Student: How does a nanobody grip a patch made largely of loops and helix edges, where backbone groups and polar or charged side chains surround a few greasy ones? That is the problem posed by this ketoreductase (KR) domain-containing protein from leotiomyceta.

The target sequence is: MDVNVNGAFYTAQAAARIFKQQGFGNIIFTASVSATLVNTPQRQAAYNASKAGVLQLAKSLAVEWVDFCRVNCVSPGYTQTKIMEYASKDMLDKWLSQIPARRFASPYELKGVYLFCASDASSYMTGSNLVVDGGFTLP

The starting nanobody is: QVQLQESGGGLVQPGGSLRLSCAASGTSVSSSPMGWYRQAPGKERELVASITLKGRTNYAESVEGRFTISRDNVKNTLYLQMNSLKPEDTAMYYCRDHWRQSWGQGTQVTVSS

Here is the predicted structure of the unmutated complex.
Amino acid sequence: MDVNVNGAFYTAQAAARIFKQQGFGNIIFTASVSATLVNTPQRQAAYNASKAGVLQLAKSLAVEWVDFCRVNCVSPGYTQTKIMEYASKDMLDKWLSQIPARRFASPYELKGVYLFCASDASSYMTGSNLVVDGGFTLP
Amino acid sequence: QVQLQESGGGLVQPGGSLRLSCAASGTSVSSSPMGWYRQAPGKERELVASITLKGRTNYAESVEGRFTISRDNVKNTLYLQMNSLKPEDTAMYYCRDHWRQSWGQGTQVTVSS
């Protein structure tokens, strides 16, 4: 069992109960570029599978809950976080070589995408996956 | 460009009835979950009634059985039928298009003998 996918579903169900009672709602899942692309050179098969699960879950819930709720995903690429501080230089260089923009996203660069998904600017969006990755997932 | 205009408020005696209207332009009342909110002096704005995309309705416990939300897609108008009004229903009533996050200007309902 994938704890990440089940946890996301249970949290979404709790929120949806409230949203259904009030008659409207908005849910934004965080997936990953890893939901649709196999990262190299590191081994992360379980993580990739869990994020693919989150992506399909969000799409499914977008349809199932459309009466009262919009559901979308944000899929970040490599982002400058504390975990990046522990990666070796060789690993960082390899990751950067795979990103057309040749840099990692800052956390602030993701914030606007979440705000867009939460706002009325996205009122017709449901079931979408917004990839924010400096081009990483493009061949 | 979304505009919501409420009307139908006024002074009414306890036990009376009013029907509030919310005329929409720049949006369709059937293209978003819609709601009626109210705000009494010194209190926070609260959800009174809502209607989902497919027409399912929900009500605050304090108004259930007395208020009815509905919409007319031809007139592009949201309604709140308020029956058996009580002094505690006195408030400014607002229409909201939830996904567009738009509010109307409000209409005053005053229930007093």

Tutor: We can take it swap by swap. Every structure and outcome here is a computed prediction, untested by experiment. Numbering runs sequentially along each chain and follows no antibody scheme.

Student: The binder's His98, in CDR3, rests against the target's Phe24. What does His98Leu do?

Tutor: The design ranks far lower than the start, which remains the running best. No reliable binding pose emerges, so there are no new contacts to read. Leucine is greasier than histidine, which suggests that greasiness alone is not enough beside this aromatic ring.

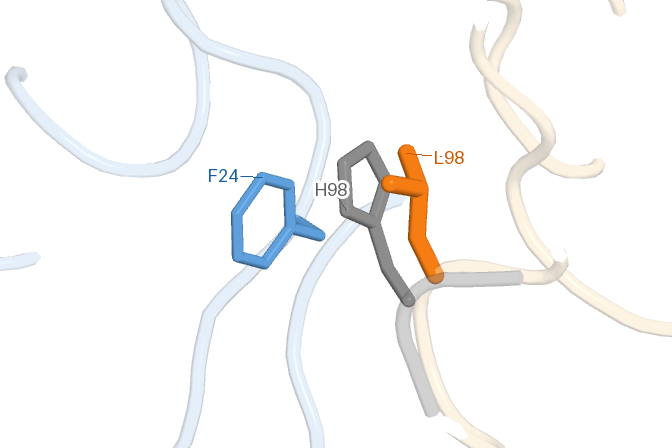
His98Leu beside the target's Phe24, with the old side chain in gray, the new one in orange and the target in blue. These views use one predicted model apiece and draw its polar contacts as dashes; only those that persist from model to model count as bonds in the text.

Student: In CDR2, the binder's Thr52 touches the target's Gly23 and Asp67 and hydrogen-bonds to that aspartate, which the binder's Gly55 only grazes. What about Thr52Ala/Gly55Asp?

Tutor: It ranks far lower, and the nanobody cannot be placed with confidence. Alanine lacks the hydroxyl, and the new aspartate would put negative charge near the target's Asp67. Either could be responsible.

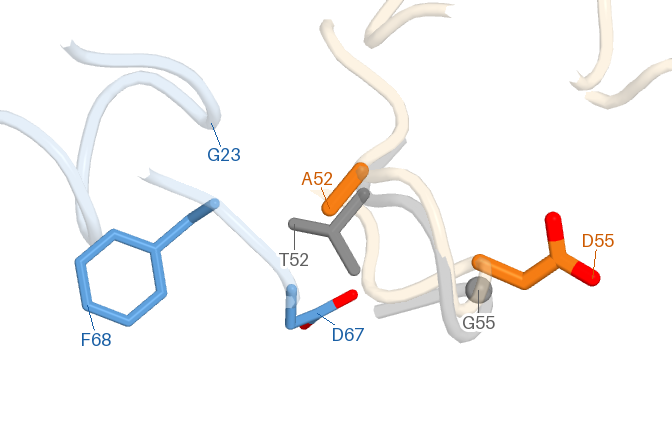
Thr52Ala/Gly55Asp with the target's Gly23, Asp67 and Phe68.

Student: The binder's Ser50 hydrogen-bonds to the backbone of the target's Gln22. Its Leu53 lies against the target's Asp67 and bonds to it through the main chain. How does Ser50Asn/Leu53Phe fare?

Tutor: Far lower than the running best, with no trustworthy pose. Both side chains grow, so crowding of CDR2 is plausible, but their effects cannot be separated.

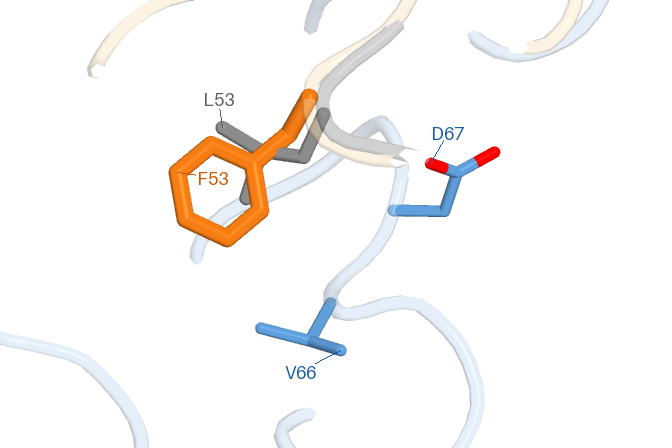
Leu53Phe with the target's Val66 and Asp67.

Student: Take Thr52Val/Asn58Ile. The threonine bonds to the target's Asp67, and the asparagine leans on the target's Gln21.

Tutor: That design ranks lower. Val52 still meets the target's Gly23 and Asp67, and Ile58 still meets Gln21, but the hydrogen bond from position 52 is gone. Valine has nearly threonine's shape with a methyl in place of the hydroxyl, so the missing bond is a likely cost, though isoleucine may contribute.

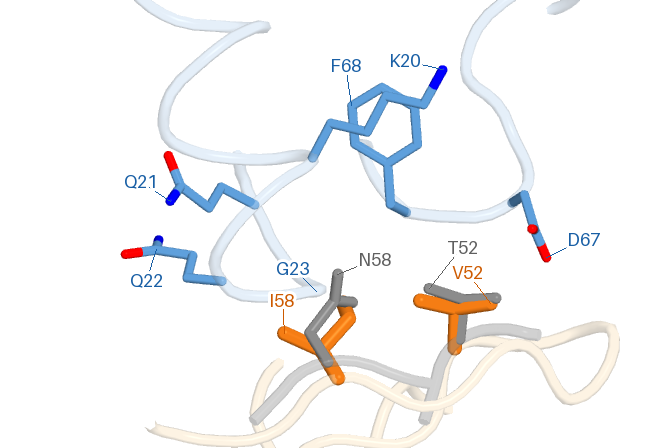
Thr52Val/Asn58Ile with the target's Gln21, Gly23 and Asp67 among the surrounding residues.

Student: And Ser50Asp/Leu53Glu, replacing the serine on the target's Gln22 backbone and the leucine on its Asp67?

Tutor: This pair ranks far lower, and its placement is uncertain. A charged aspartate cannot donate a hydrogen bond as serine can, and glutamate may be repelled by the target's Asp67. Both explanations are inferences.

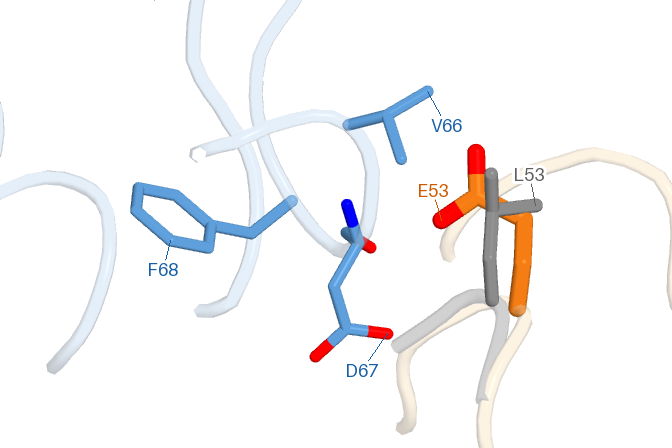
Leu53Glu, laid onto the earlier design's pose, with the target's Val66, Asp67 and Phe68.

Student: In CDR3, the binder's Trp99 lies against the target's Cys69 and Arg70. What happens with Trp99Tyr?

Tutor: It ranks higher and becomes the running best, so Tyr99 carries forward. The tyrosine stays against the target's Arg70 and adds hydrogen bonds to the backbone of Cys69 and Arg70. It probably suits this spot because it keeps an aromatic surface while offering a hydroxyl to exposed main-chain groups.

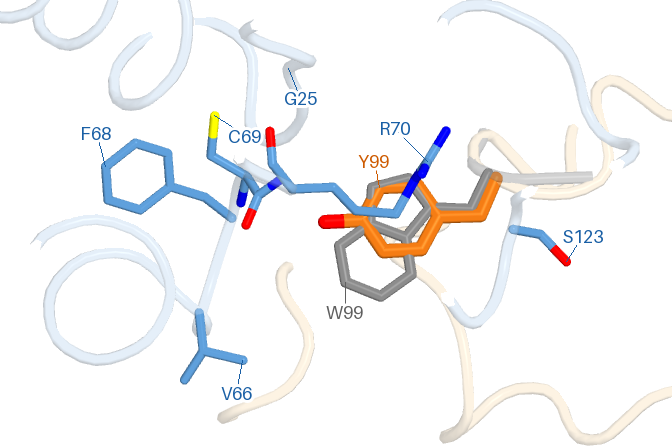
Trp99Tyr with the target's Phe68, Cys69, Arg70 and nearby residues.

Student: The binder's Lys54 touches the target's Asp67 and bonds to it through the backbone, while its Asn58 sits on the target's Gln21. What comes of Lys54Tyr/Asn58Pro?

Tutor: The design ranks higher, and both swaps join Tyr99 in the running best. Tyr54 keeps the Asp67 contacts and also reaches the target's Val66, while Pro58 stays on Gln21. The binder's Leu53 now touches Val66 too, giving up a hydrogen bond to Asp67 but keeping the one between their backbones. The ring may cover the greasy valine, and proline may stiffen the end of CDR2, but neither can be credited alone.

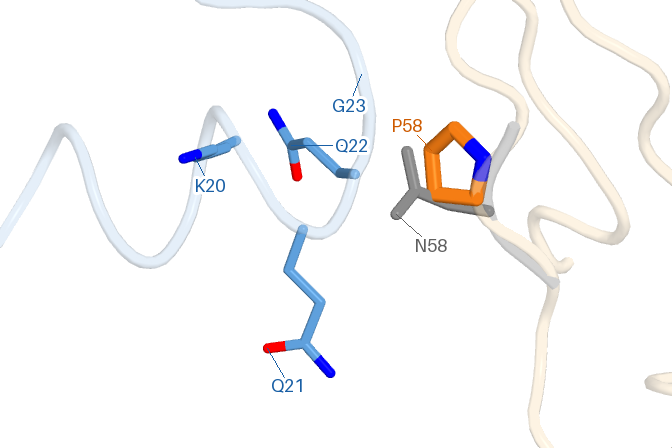
Asn58Pro with the target's Lys20, Gln21, Gln22 and Gly23.

Student: The binder's Pro33, in CDR1, presses on the target's Phe24, and its Thr52 bonds to the target's Asp67. How about Pro33Tyr/Thr52Asn?

Tutor: It ranks far lower than the running best and yields no dependable pose. Tyrosine may be too bulky for the proline's place, and asparagine, though polar, may not reproduce threonine's bonding geometry.

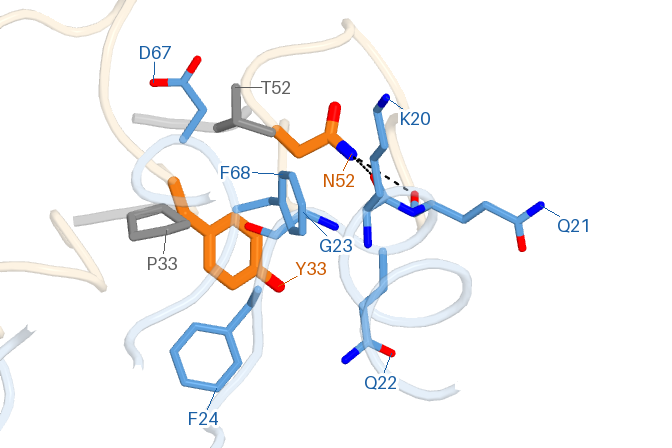
Pro33Tyr/Thr52Asn with the target's Gly23, Phe24, Asp67 and neighbours.

Student: Suppose the binder's histidine on the target's Phe24 changes by His98Phe.

Tutor: Then the design ranks lower. Phe98 keeps the contact with Phe24 and also touches the target's Gly25, so the contacts do not explain the drop. Histidine's smaller, polar ring may simply fit better.

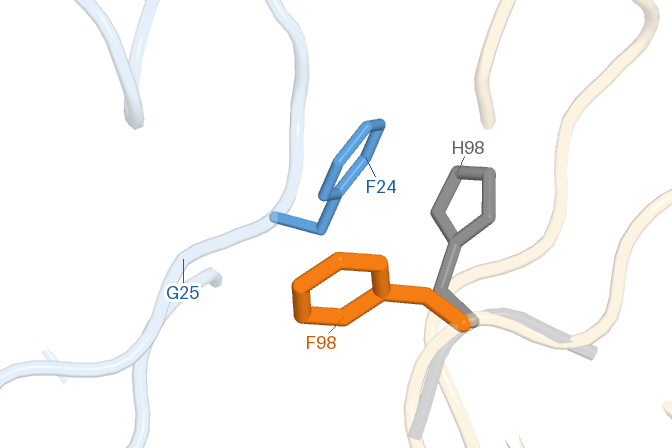
His98Phe with the target's Phe24 and Gly25.

Student: What does Thr52Gly do, removing the side chain that meets the target's Gly23 and Asp67?

Tutor: It ranks far lower, with no settled pose. This swap comes alone, so it shows that the threonine itself matters to the prediction. Glycine offers neither its hydroxyl nor its bulk, and may also loosen the loop.

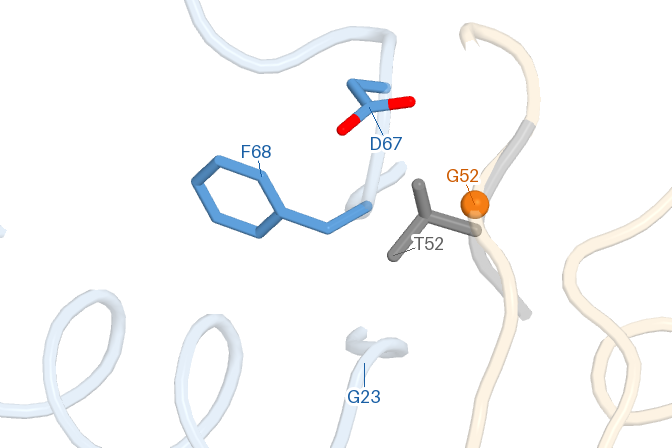
Thr52Gly with the target's Gly23, Asp67 and Phe68.

Student: The binder's Tyr54 covers the target's Val66 and Asp67, and its Pro58 rests on the target's Gln21. Where does Tyr54Arg/Pro58Asn land?

Tutor: Lower than the running best. Arg54 keeps the backbone bond and contact with Asp67, but loses Val66 and forms no salt bridge. Asn58 only brushes the target's Lys20, Gln21 and Gly23. Looser packing at either position could account for the result, and a positive charge near an acid evidently need not pair with it.

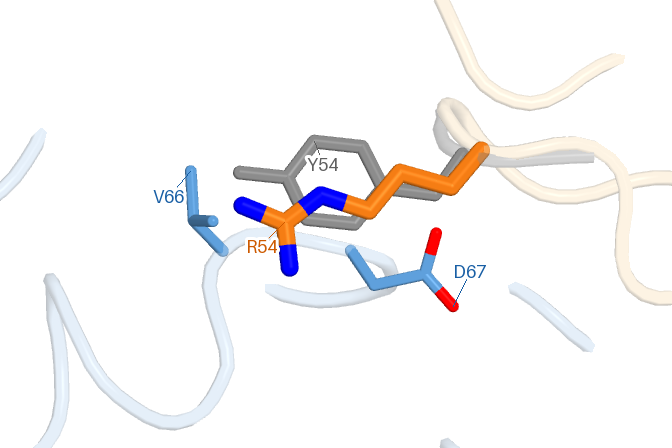
Tyr54Arg with the target's Val66 and Asp67.

Student: What about His98Thr, at the binder's contact with the target's Phe24?

Tutor: That ranks far lower, and no convincing arrangement of the complex appears. A short, branched side chain probably cannot stand in for histidine's flat face against the phenyl ring.

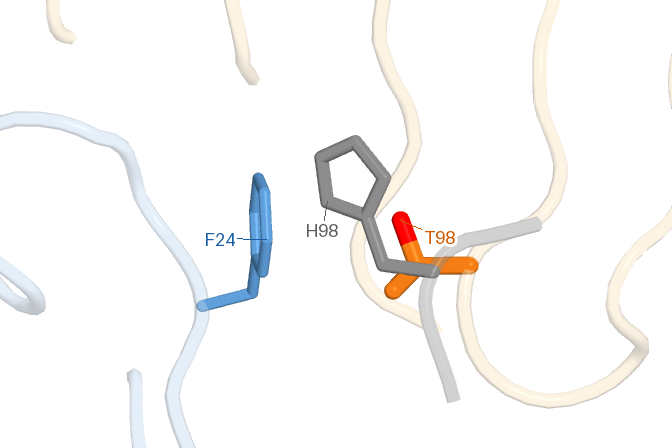
His98Thr with the target's Phe24.

Student: The binder's Tyr99 bonds to the backbone of the target's Cys69 and Arg70 and lies along that arginine. What follows from Tyr99Glu?

Tutor: The design ranks lower. Glu99 forms a salt bridge with Arg70 and touches the target's Ser123, but the backbone bonds disappear. The binder's Gln101 also loses its bond to the target's Ala118 backbone and its contacts with Ser119 and Asp120. The charge pair seems not to repay those losses along CDR3.

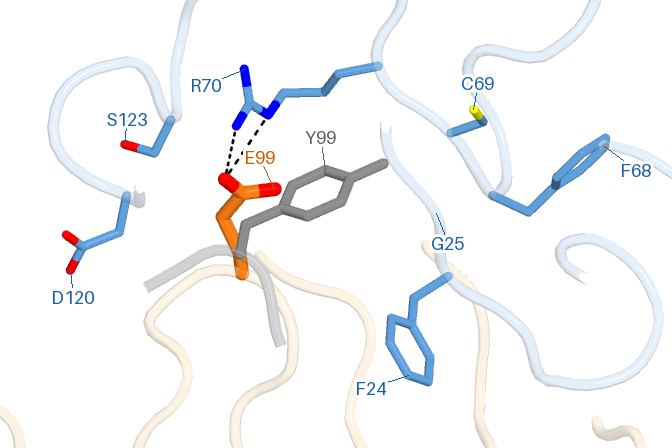
Tyr99Glu with target residues including Cys69, Arg70, Asp120 and Ser123.

Student: The binder's Arg56 lies on the target's Lys20, bonds to its backbone and makes a salt bridge with the target's Asp67. How does Arg56Tyr compare?

Tutor: It ranks about level, so the running best keeps Arg56. Tyr56 holds the Lys20 contact without either polar interaction, while the binder's Leu53 regains a backbone hydrogen bond to Asp67. That may compensate, or the salt bridge may be worth little, as is common where water competes for the charges.

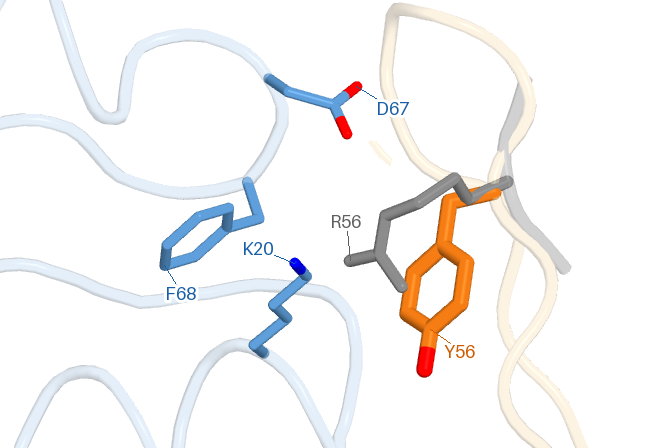
Arg56Tyr with the target's Lys20, Asp67 and Phe68.

Student: And Pro58His, where the proline sits against the target's Gln21?

Tutor: It ranks lower. His58 touches the target's Gln21 and Gln22 and bonds to the Gln21 backbone, so added contacts do not guarantee a higher rank. Proline's contribution may lie in restricting the binder's backbone.

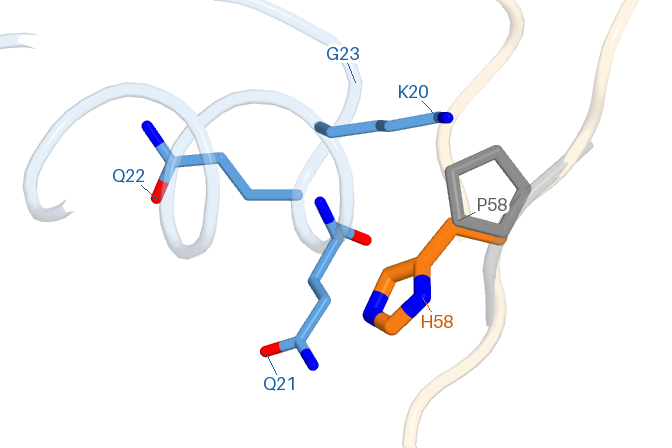
Pro58His with the target's Lys20, Gln21, Gln22 and Gly23.

Student: Consider His98Leu/Tyr99Phe. The histidine meets the target's Phe24, and the tyrosine bonds to the target's backbone at Cys69 and Arg70.

Tutor: Together they rank lower. Leu98 does rest on Phe24 in this setting, and Phe99 touches the target's Phe68, Cys69 and Arg70 without hydrogen bonds. The binder's Gln101 loses the target's Ser119, while its Leu53 regains a bond to Asp67. The missing hydroxyl is a plausible cost, but leucine alone lowered the starting design's rank, so either swap may be at fault.

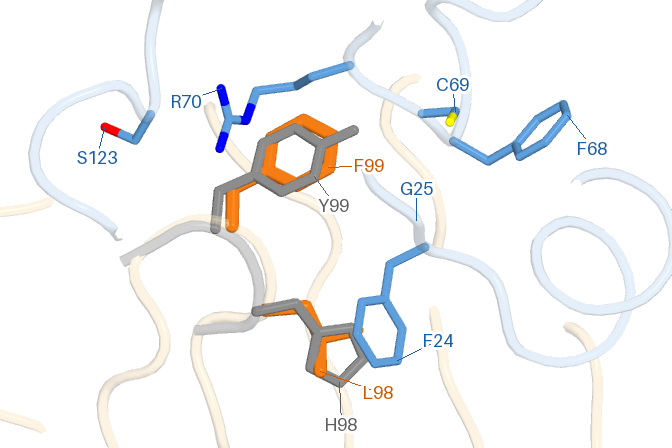
His98Leu/Tyr99Phe with target residues including Phe24, Phe68, Cys69 and Arg70.

Student: What does Pro33Ser do to the binder, given that the proline presses on the target's Phe24?

Tutor: The design ranks far lower. Ser33 bonds to the backbone of the target's Gly23 but leaves Phe24. The binder's Tyr99 now touches Phe24 and loses its bond to the Arg70 backbone, and its Gln101 loses Ser119. Proline's compact, rigid ring probably seats the phenylalanine in a way that a new hydrogen bond cannot replace.

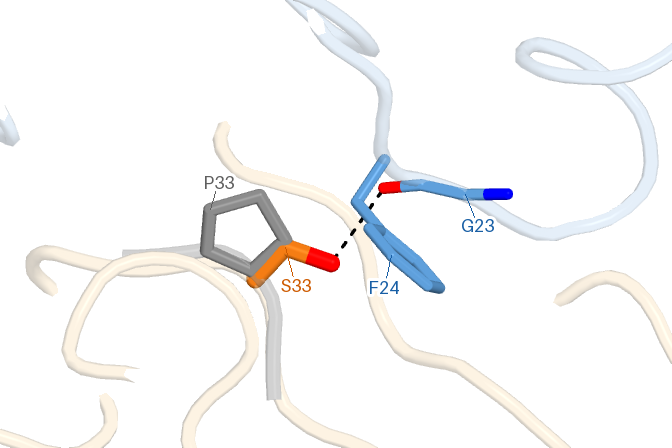
Pro33Ser with the target's Gly23 and Phe24.

Student: Which design comes out best overall?

Tutor: The one carrying Lys54Tyr/Asn58Pro/Trp99Tyr. It ranks far higher than the start, though its interface is predicted with only moderate confidence.

Its sequence is: QVQLQESGGGLVQPGGSLRLSCAASGTSVSSSPMGWYRQAPGKERELVASITLYGRTPYAESVEGRFTISRDNVKNTLYLQMNSLKPEDTAMYYCRDHYRQSWGQGTQVTVSS

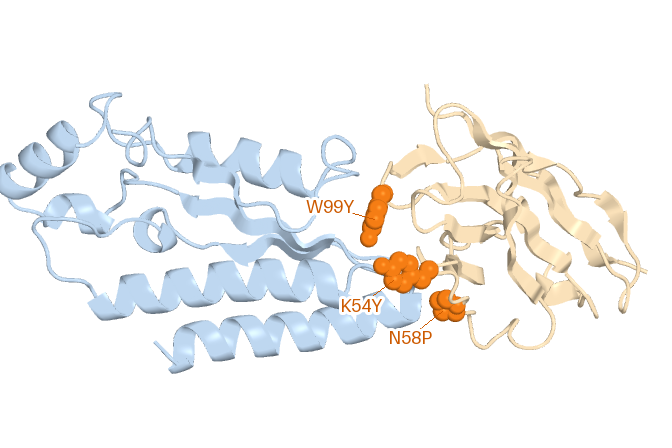
The whole final complex, with the target in pale blue, the binder in pale orange and the side chains changed by Lys54Tyr/Asn58Pro/Trp99Tyr as orange spheres.

Student: So what does this target want from a binder?

Tutor: The predictions favor compact rings against the target's Phe24, supplied by the binder's Pro33 and His98. Around the target's Asp67 they favor the small, hydroxyl-bearing Thr52, alongside backbone bonds from binder positions 53 and 54. At binder position 99 they favor tyrosine, an aromatic that can also bond to the backbone of the target's Cys69 and Arg70.

The binder's Tyr54 and Pro58 are favored as a pair, putting a ring over the target's Val66 and a rigid residue against Gln21. The binder's Leu47 and Ser50 meet the target's Gln22, and its Gln101 reaches Ala118 through Asp120, though no swap isolates their worth. Binder position 56 accepts either arginine or tyrosine.

The predictions argue against replacing the binder's Pro33, Thr52 or His98, and against trading Tyr99's backbone bonds for a salt bridge. Acids in CDR2 near the target's Asp67 also look unfavorable, as does extra bulk at binder positions 50 and 53, although that evidence comes only from paired swaps.